The target is a nuclear transport factor 2 family protein from an unclassified Thalassobaculum.

Target sequence: MIDGRRNLDAYLAAYDVMGPDRLDVFDPVCDPDVRFVDPFNDLRGLERFKDVYRHMYETLEDPRFTIHDSAVGEKAGYIRWHFDFGLRGRAMTIDGMSEVAFGPDGKVVAHIDHWDAGAQVYGRVPVLGAAIGLVRRKLAV

Starting minibinder sequence: SALEKFEREKAILFDQYMADVEDLADNYDGSSIDKPNFKLQDIFFEYLYLMGNAYDQYQIDLAIENS

Structure prediction before any mutation:
């Protein structure tokens, strides 16, 4: 639907301007009861949604999302991204995809992050790639 | 060898990660409804950090081994 693209673009624009003191950018684009799911969390509520990002800014160095591509399906928006951050001076990157559902008013009612913790832990930290590749090949047999 | 040392370090780090996860689970009292998994997430990112350090040491060891 035409509204799905506009809804997704409005949501993505919040990520372009978000910051540790600027999480209110989500207020016009998220339902007050928005659901957020990732490998570690299944939360409801806009303030708890913001708590994920507050924790990110409190514990990681220079965290940044980069959007590579997005698409609109019949029932949701889909986003391919990577997330860069530092931890005690070590730079790290996680690749992921998100499914984003919109309510009748165009606000996000659910945001579901998908990333393979095993593949991304073992394959995306360059220090692990060669050893993890061997393990993954053995497990895939 | 460099690879054998790295494989031993990886096993140690994974056991430490699993022990931290188990300790978190054993001490969960069911009362922290508003802070669901930040501690688990932090444990996981610490594991990633430590694995990165081990791999860097592996690359150093490998370079010495091949010199």
């Amino acid at each position: 639907m035409i509204d799905g693209r506009r809804n997704l673009d409005a949501y993505l624009a919040a990520y372009d301007v978000m910051g540790p003191d600027r999480l209110d950018v989500f207020d016009p684009v998220c339902d007050p009861d928005v659901r957020f799911v990732d490998p570690f969390n299944d939360l409801r509520g806009l303030e708890r949604f913001k708590d994920v990002y507050r924790h990110m800014y409190e514990t990681l160095e220079d965290p940044r999302f980069t959007i590579h591509d997005s698409a609109v399906g019949e029932k949701a928006g889909y986003i391919r991204w990577h997330f860069d951050f530092g931890l005690r001076g070590r730079a790290m990157t996680i690749d992921g995809m998100s499914e984003v559902a919109f309510g009748p008013d165009g606000k996000v009612v659910a945001h579901i992050d998908h990333w393979d913790a095993g593949a991304q832990v073992y394959g995306r930290v360059p220090v692990l790639g060669a050893a993890i590749g061997l393990v993954r090949r053995k497990l895939a047999v | 060898s460099a690879l054998e040392k790295f494989e031993r370090e990886k096993a140690i780090l994974f056991d430490q990660y699993m022990a931290d996860v188990e300790d978190l689970a054993d001490n969960y009292d069911g009362s922290s409804i508003d802070k669901p998994n930040f501690k688990l997430q932090d444990i996981f990112f610490e594991y990633l950090y430590l694995m990165g350090n081990a791999y860097d040491q592996y690359q150093i060891d490998l370079a010495i081994e091949n010199s």

All structures and outcomes here are computed predictions, and none has been measured in an experiment.

Would one anticipate the binder mutant with K10N, N53F and Y55E to bind less well than the starting sequence?

Prediction: Yes, weaker binding is anticipated. Binder Asn53 hydrogen-bonds to target Arg90, while Lys10 and Tyr55 have no regular partner. The mutant cannot be placed reliably on the target. Phenylalanine's side chain cannot make that bond, a plausible cause, though any of the three changes could contribute.

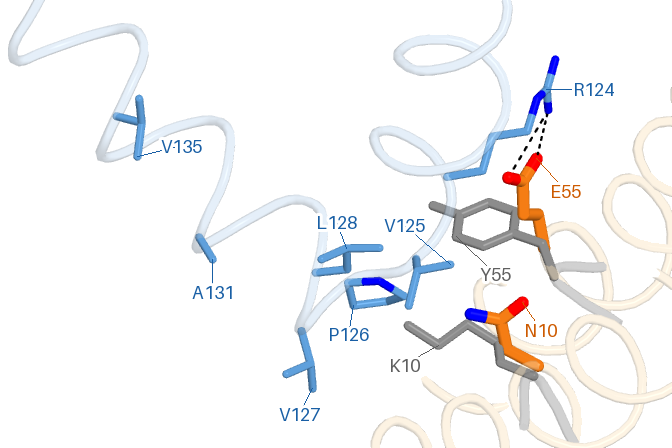
Y55E and K10N with target residues including Val125, Pro126 and Val127; old side chains are gray, new ones orange and target residues blue. Here and below, any dashes link polar atoms that lie close in one sampled model; the text goes by what most predictions agree on, which may be fewer bonds.

Is L48V an upgrade?

Prediction: No, more of a sidegrade, so the parent sequence, the best design so far, stays unchanged. Leu48, in the binder's second helix, rests against target Met92. Valine keeps that contact and adds target Val121, and binder Leu40 picks up target Val135. A smaller hydrophobic side chain seems sufficient here.

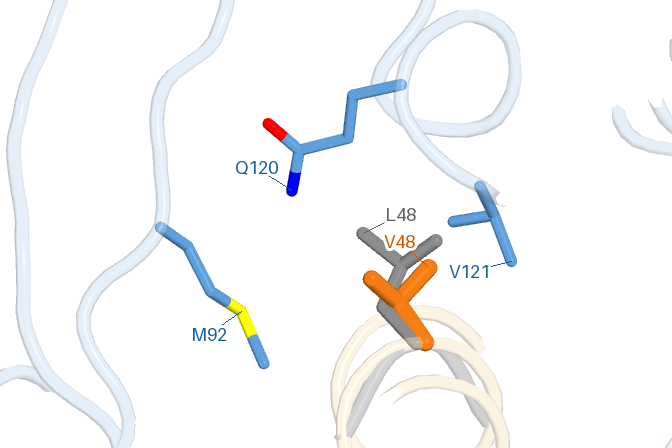
L48V with target Met92, Gln120 and Val121.

Does E7R affect how the binder binds the target?

Prediction: It doesn't appear to, and the change is dropped. Neither residue at this first-helix position engages the target, which may be why reversing the charge is tolerated. Elsewhere, binder Phe14 and Tyr17 meet target Val127, and binder Leu40 meets target Val135, without evident benefit.

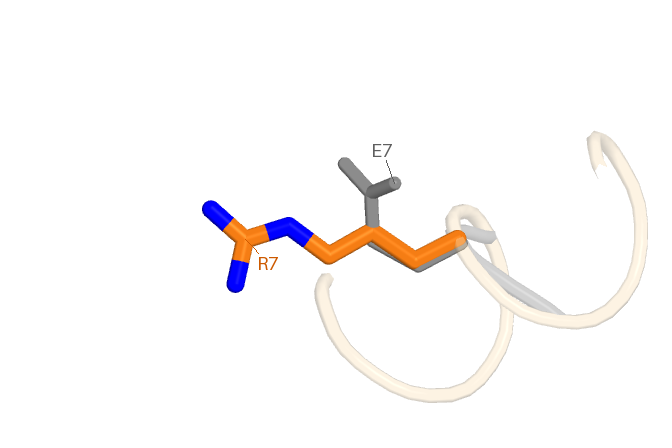
E7R, with no target residue near enough to draw.

Does M51Q compromise recognition of the target?

Prediction: No, modelled recognition is about the same, and the parent sequence stays. Binder Met51 has no consistent contact, and glutamine only grazes target Val125, so its polarity probably matters little. Binder Phe14 also gains a contact with target Val127.

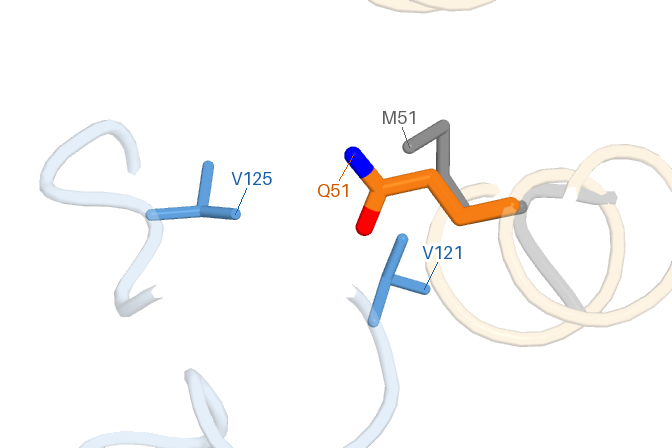
M51Q with target Val121 and Val125.

Is G52P likely to be harmful to binding?

Prediction: Yes, likely harmful. The backbone of binder Gly52 hydrogen-bonds to target Arg90, and with proline no dependable binding arrangement emerges. Proline lacks the amide hydrogen that a helix relies on, so it may distort this stretch of the second helix.

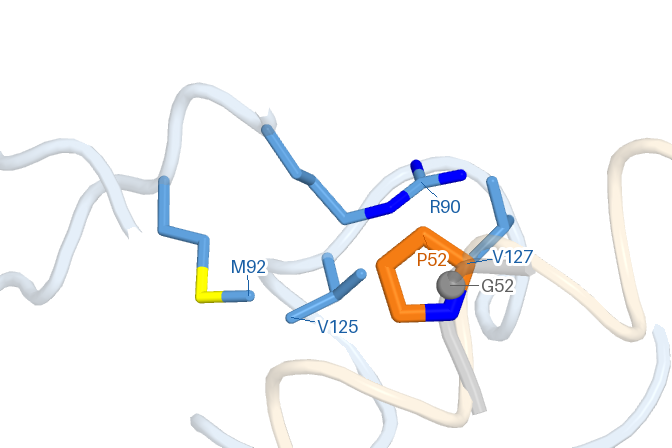
G52P with target Arg90, Met92, Val125 and Val127.

True or false: would F14Y, D42V and D56M together boost the binder's affinity?

Prediction: False; predicted affinity drops sharply. In the parent sequence, Asp42 hydrogen-bonds to target His55, Asp56 forms a salt bridge with target Arg90, and Phe14 has no lasting contact. The mutant's placement is uncertain. Replacing both carboxylates with hydrophobic groups is the likeliest problem, though the effects cannot be separated.

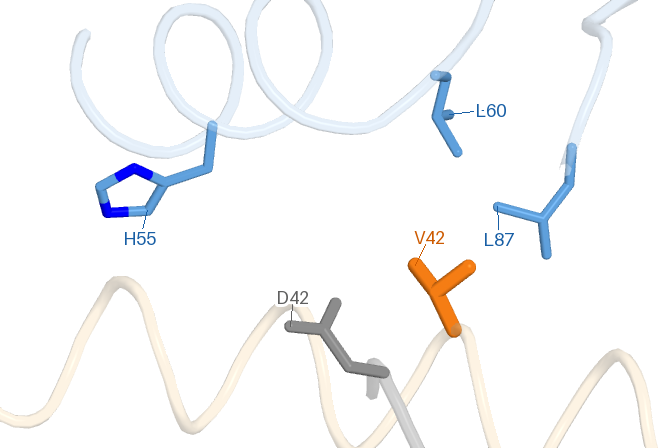
D42V with target His55, Leu60 and Leu87.

Would one anticipate the P36D, N37I and Y47L mutant to bind less well than the parent sequence?

Prediction: No, comparable binding is anticipated, and the changes are not kept. Binder position 36 loses its contact with target Leu43. Binder Asn37 lies against target Phe40 and hydrogen-bonds to its backbone, whereas isoleucine just brushes target Asn41 and Leu139. Position 47 stays disengaged. A new contact between binder Leu48 and target Tyr122 may offset some of the loss.

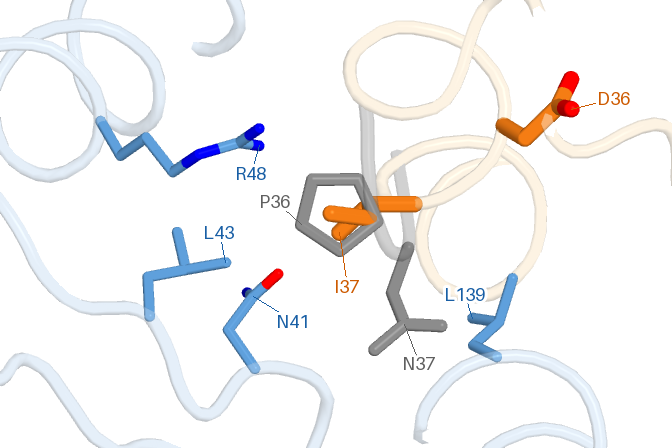
N37I and P36D with target Asn41, Leu43, Arg48 and Leu139.

Is the combination of D42A, F44I and Y49I an upgrade?

Prediction: No, a large downgrade. Besides the Asp42 bond to target His55, the parent sequence has Phe44 against target Phe40, Trp115 and Ala117, and Tyr49 against target Leu87, Arg88 and Arg90. The mutant finds no convincing fit. Losing the hydrogen bond, the broad aromatic surfaces or both could explain this.

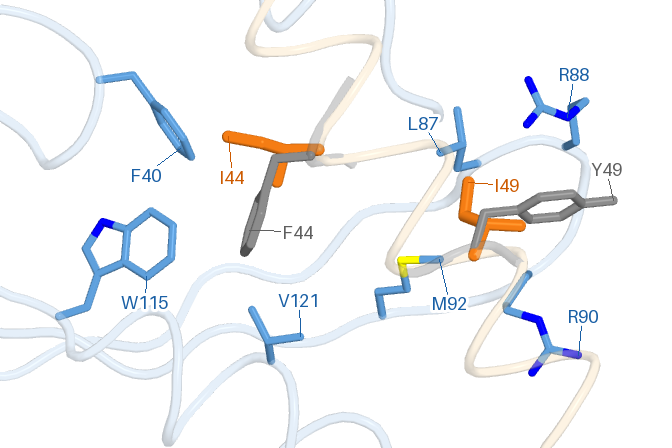
Y49I and F44I with target residues including Phe40, Leu87, Arg88, Arg90 and Trp115.

Does D42A alone affect how the binder binds the target?

Prediction: It seems to: modelled binding weakens. Alanine cannot replace the hydrogen bond from binder Asp42 to target His55, and the complex becomes uncertain. The damage is smaller than in the previous mutant, suggesting that F44I, Y49I or both add a cost there.

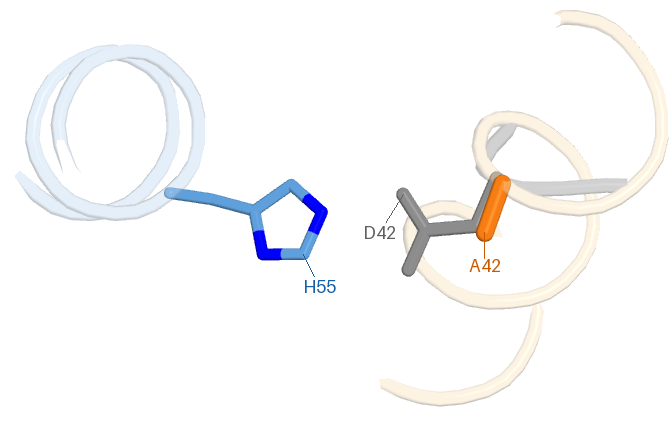
D42A with target His55.

Does M18I compromise recognition of the target?

Prediction: No, predicted recognition improves, and this mutant becomes the parent sequence. Neither methionine nor isoleucine at binder position 18 holds a target contact, but Phe14, one helical turn away, gains one with target Val127. That contact also appears in neutral mutants, so contacts alone don't explain the gain.

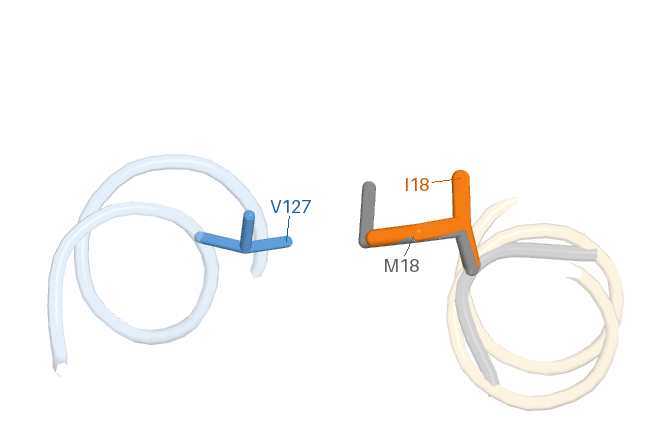
M18I with target Val127.

Are K35T, Y47W and L48I together likely to be harmful to binding?

Prediction: Yes, likely harmful. Lys35 in the new parent sequence forms a salt bridge with target Asp51, which threonine loses. Binder position 48 trades target Met92 and Ala117 for Val121, and tryptophan at 47 finds no more of a partner than tyrosine does. Binder Phe14 also leaves target Val127. The lost charge pair is one possible cause among several.

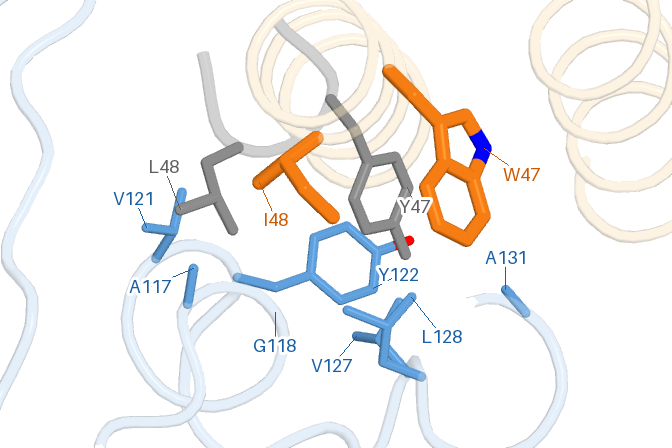
L48I and Y47W with target residues including Ala117, Val121, Tyr122 and Val127.

True or false: would D56P boost the binder's affinity?

Prediction: False; expected affinity falls steeply. Binder Asp56 pairs with target Arg90, and the mutant has no trustworthy docked position. Proline removes the charge and may also disrupt the second helix, so the salt bridge need not account for the whole loss.

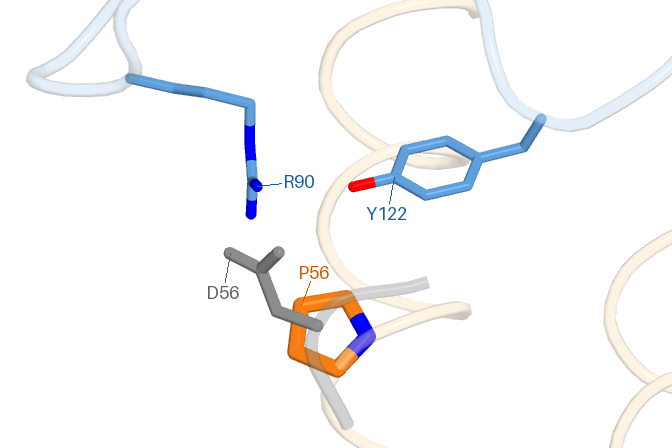
D56P with target Arg90 and Tyr122.

Would one anticipate the A25V, Y49A and N53D mutant to bind less well than the parent sequence?

Prediction: No, one would anticipate better binding, and all three changes are carried forward. Binder Val25 keeps alanine's contact with target Lys138 and adds Val135. Shrinking binder Tyr49 exchanges target Leu87, Arg88 and Arg90 for Met92, while binder Asp53 turns a hydrogen bond with target Arg90 into a salt bridge.

Elsewhere, binder Asp34 pairs with target Arg48, binder Glu46 settles against target Arg88, and binder Lys35 releases target Asp51. Better charge pairing and extra hydrophobic contact may both help, but no single change can take the credit.

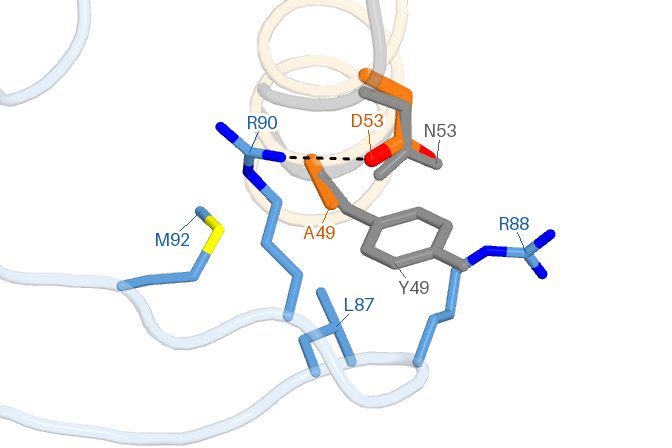
Y49A and N53D with target Leu87, Arg88, Arg90 and Met92.

Is M51L an upgrade?

Prediction: No, a large downgrade. Binder Met51 now leans on target Tyr122, and so does leucine, leaving the loss unexplained by contacts. Perhaps branching fits poorly here. Unbranched glutamine is tolerated, although in an earlier parent sequence.

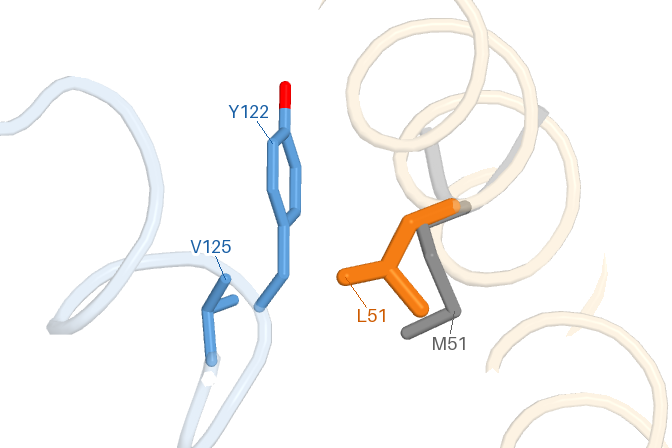
M51L with target Tyr122 and Val125.

Does P36F affect how the binder binds the target?

Prediction: It seems to: computed binding improves, and the change joins the parent sequence. Binder Pro36 by now has no persistent contact, whereas phenylalanine reaches target Val135. Covering that hydrophobic side chain plausibly explains the gain. Aspartate, tried here in a neutral combination, makes no such contact.

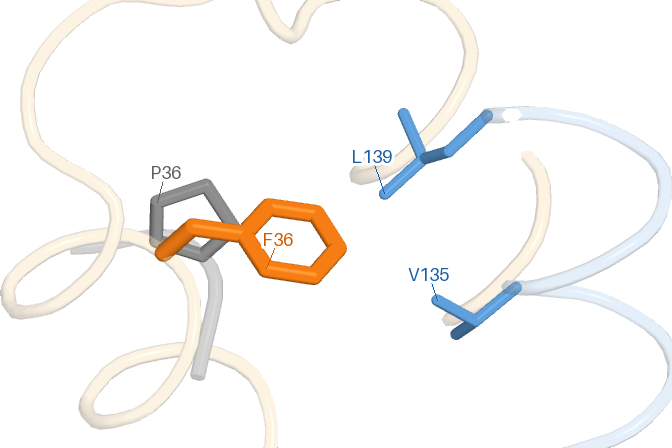
P36F with target Val135 and Leu139.

Does Y17F compromise recognition of the target?

Prediction: No, predicted recognition is essentially unaffected, and the parent sequence keeps Tyr17. Both rings sit against target Val127 and Ala131. Only tyrosine hydrogen-bonds to the Val127 backbone, so that bond appears dispensable.

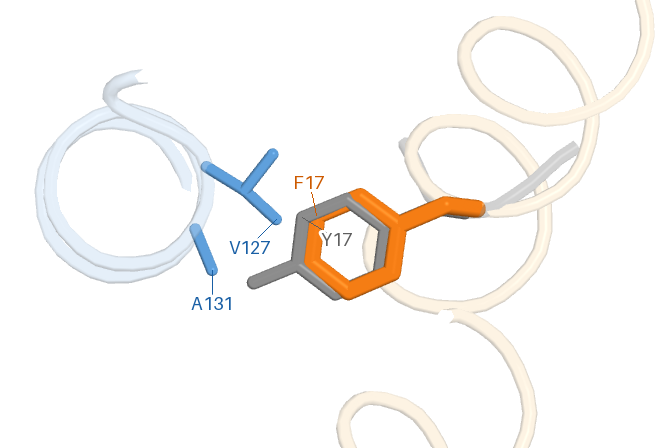
Y17F with target Val127 and Ala131.

Is D34E likely to be harmful to binding?

Prediction: Yes, likely harmful. Both acids form a salt bridge with target Arg48, but with glutamate, binder Phe38 loses touch with target Asn41. The extra methylene may nudge this end of the second helix out of place.

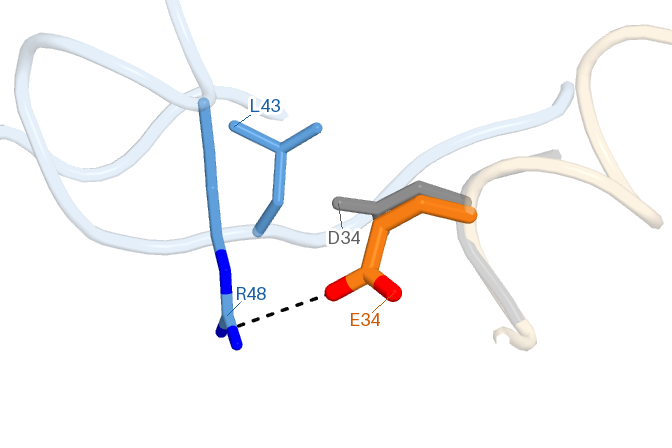
D34E with target Leu43 and Arg48.

True or false: would Y28F boost the binder's affinity?

Prediction: False; predicted affinity stays about level, and the change is set aside. Either ring at this binder loop position touches target Leu139, suggesting that the hydroxyl adds little.

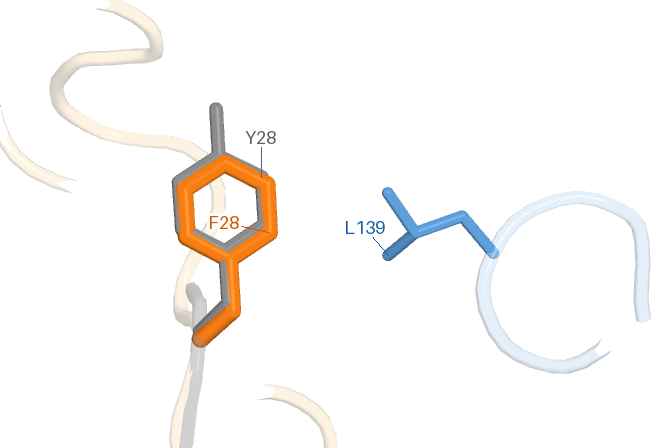
Y28F with target Leu139.

The best design overall carries M18I, A25V, P36F, Y49A and N53D, and is predicted to bind far better than the start.

Final sequence: SALEKFEREKAILFDQYIADVEDLVDNYDGSSIDKFNFKLQDIFFEYLALMGDAYDQYQIDLAIENS

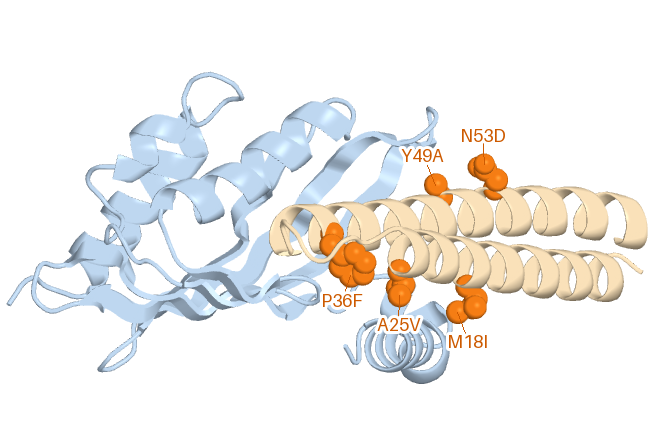
The final complex, with the target pale blue, the binder pale orange and side chains that differ from the start as orange spheres.

The predictions favor a binder whose second helix combines aromatic packing with well-placed acids. Binder Phe38 lies against target Val52 and His55, Phe44 against target Phe40 and Val127, and Phe45 against target Leu60, Phe85, Ile94 and Trp115, though none of these rings is tested alone. Among the acids, Asp34 pairs with target Arg48, Asp42 with target His55, Glu46 with target Arg88, and both Asp53 and Asp56 with target Arg90.

They also favor hydrophobic cover for the target's helical stretch from Val127 to Leu139, supplied by binder Phe36, Val25 and rings at 17 and 28, whose hydroxyls seem optional. Isoleucine is preferred to methionine at binder position 18, apparently indirectly. On the binder, the predictions argue against proline at 52 or 56, removing the acid at 42, lengthening it at 34, and leucine at 51.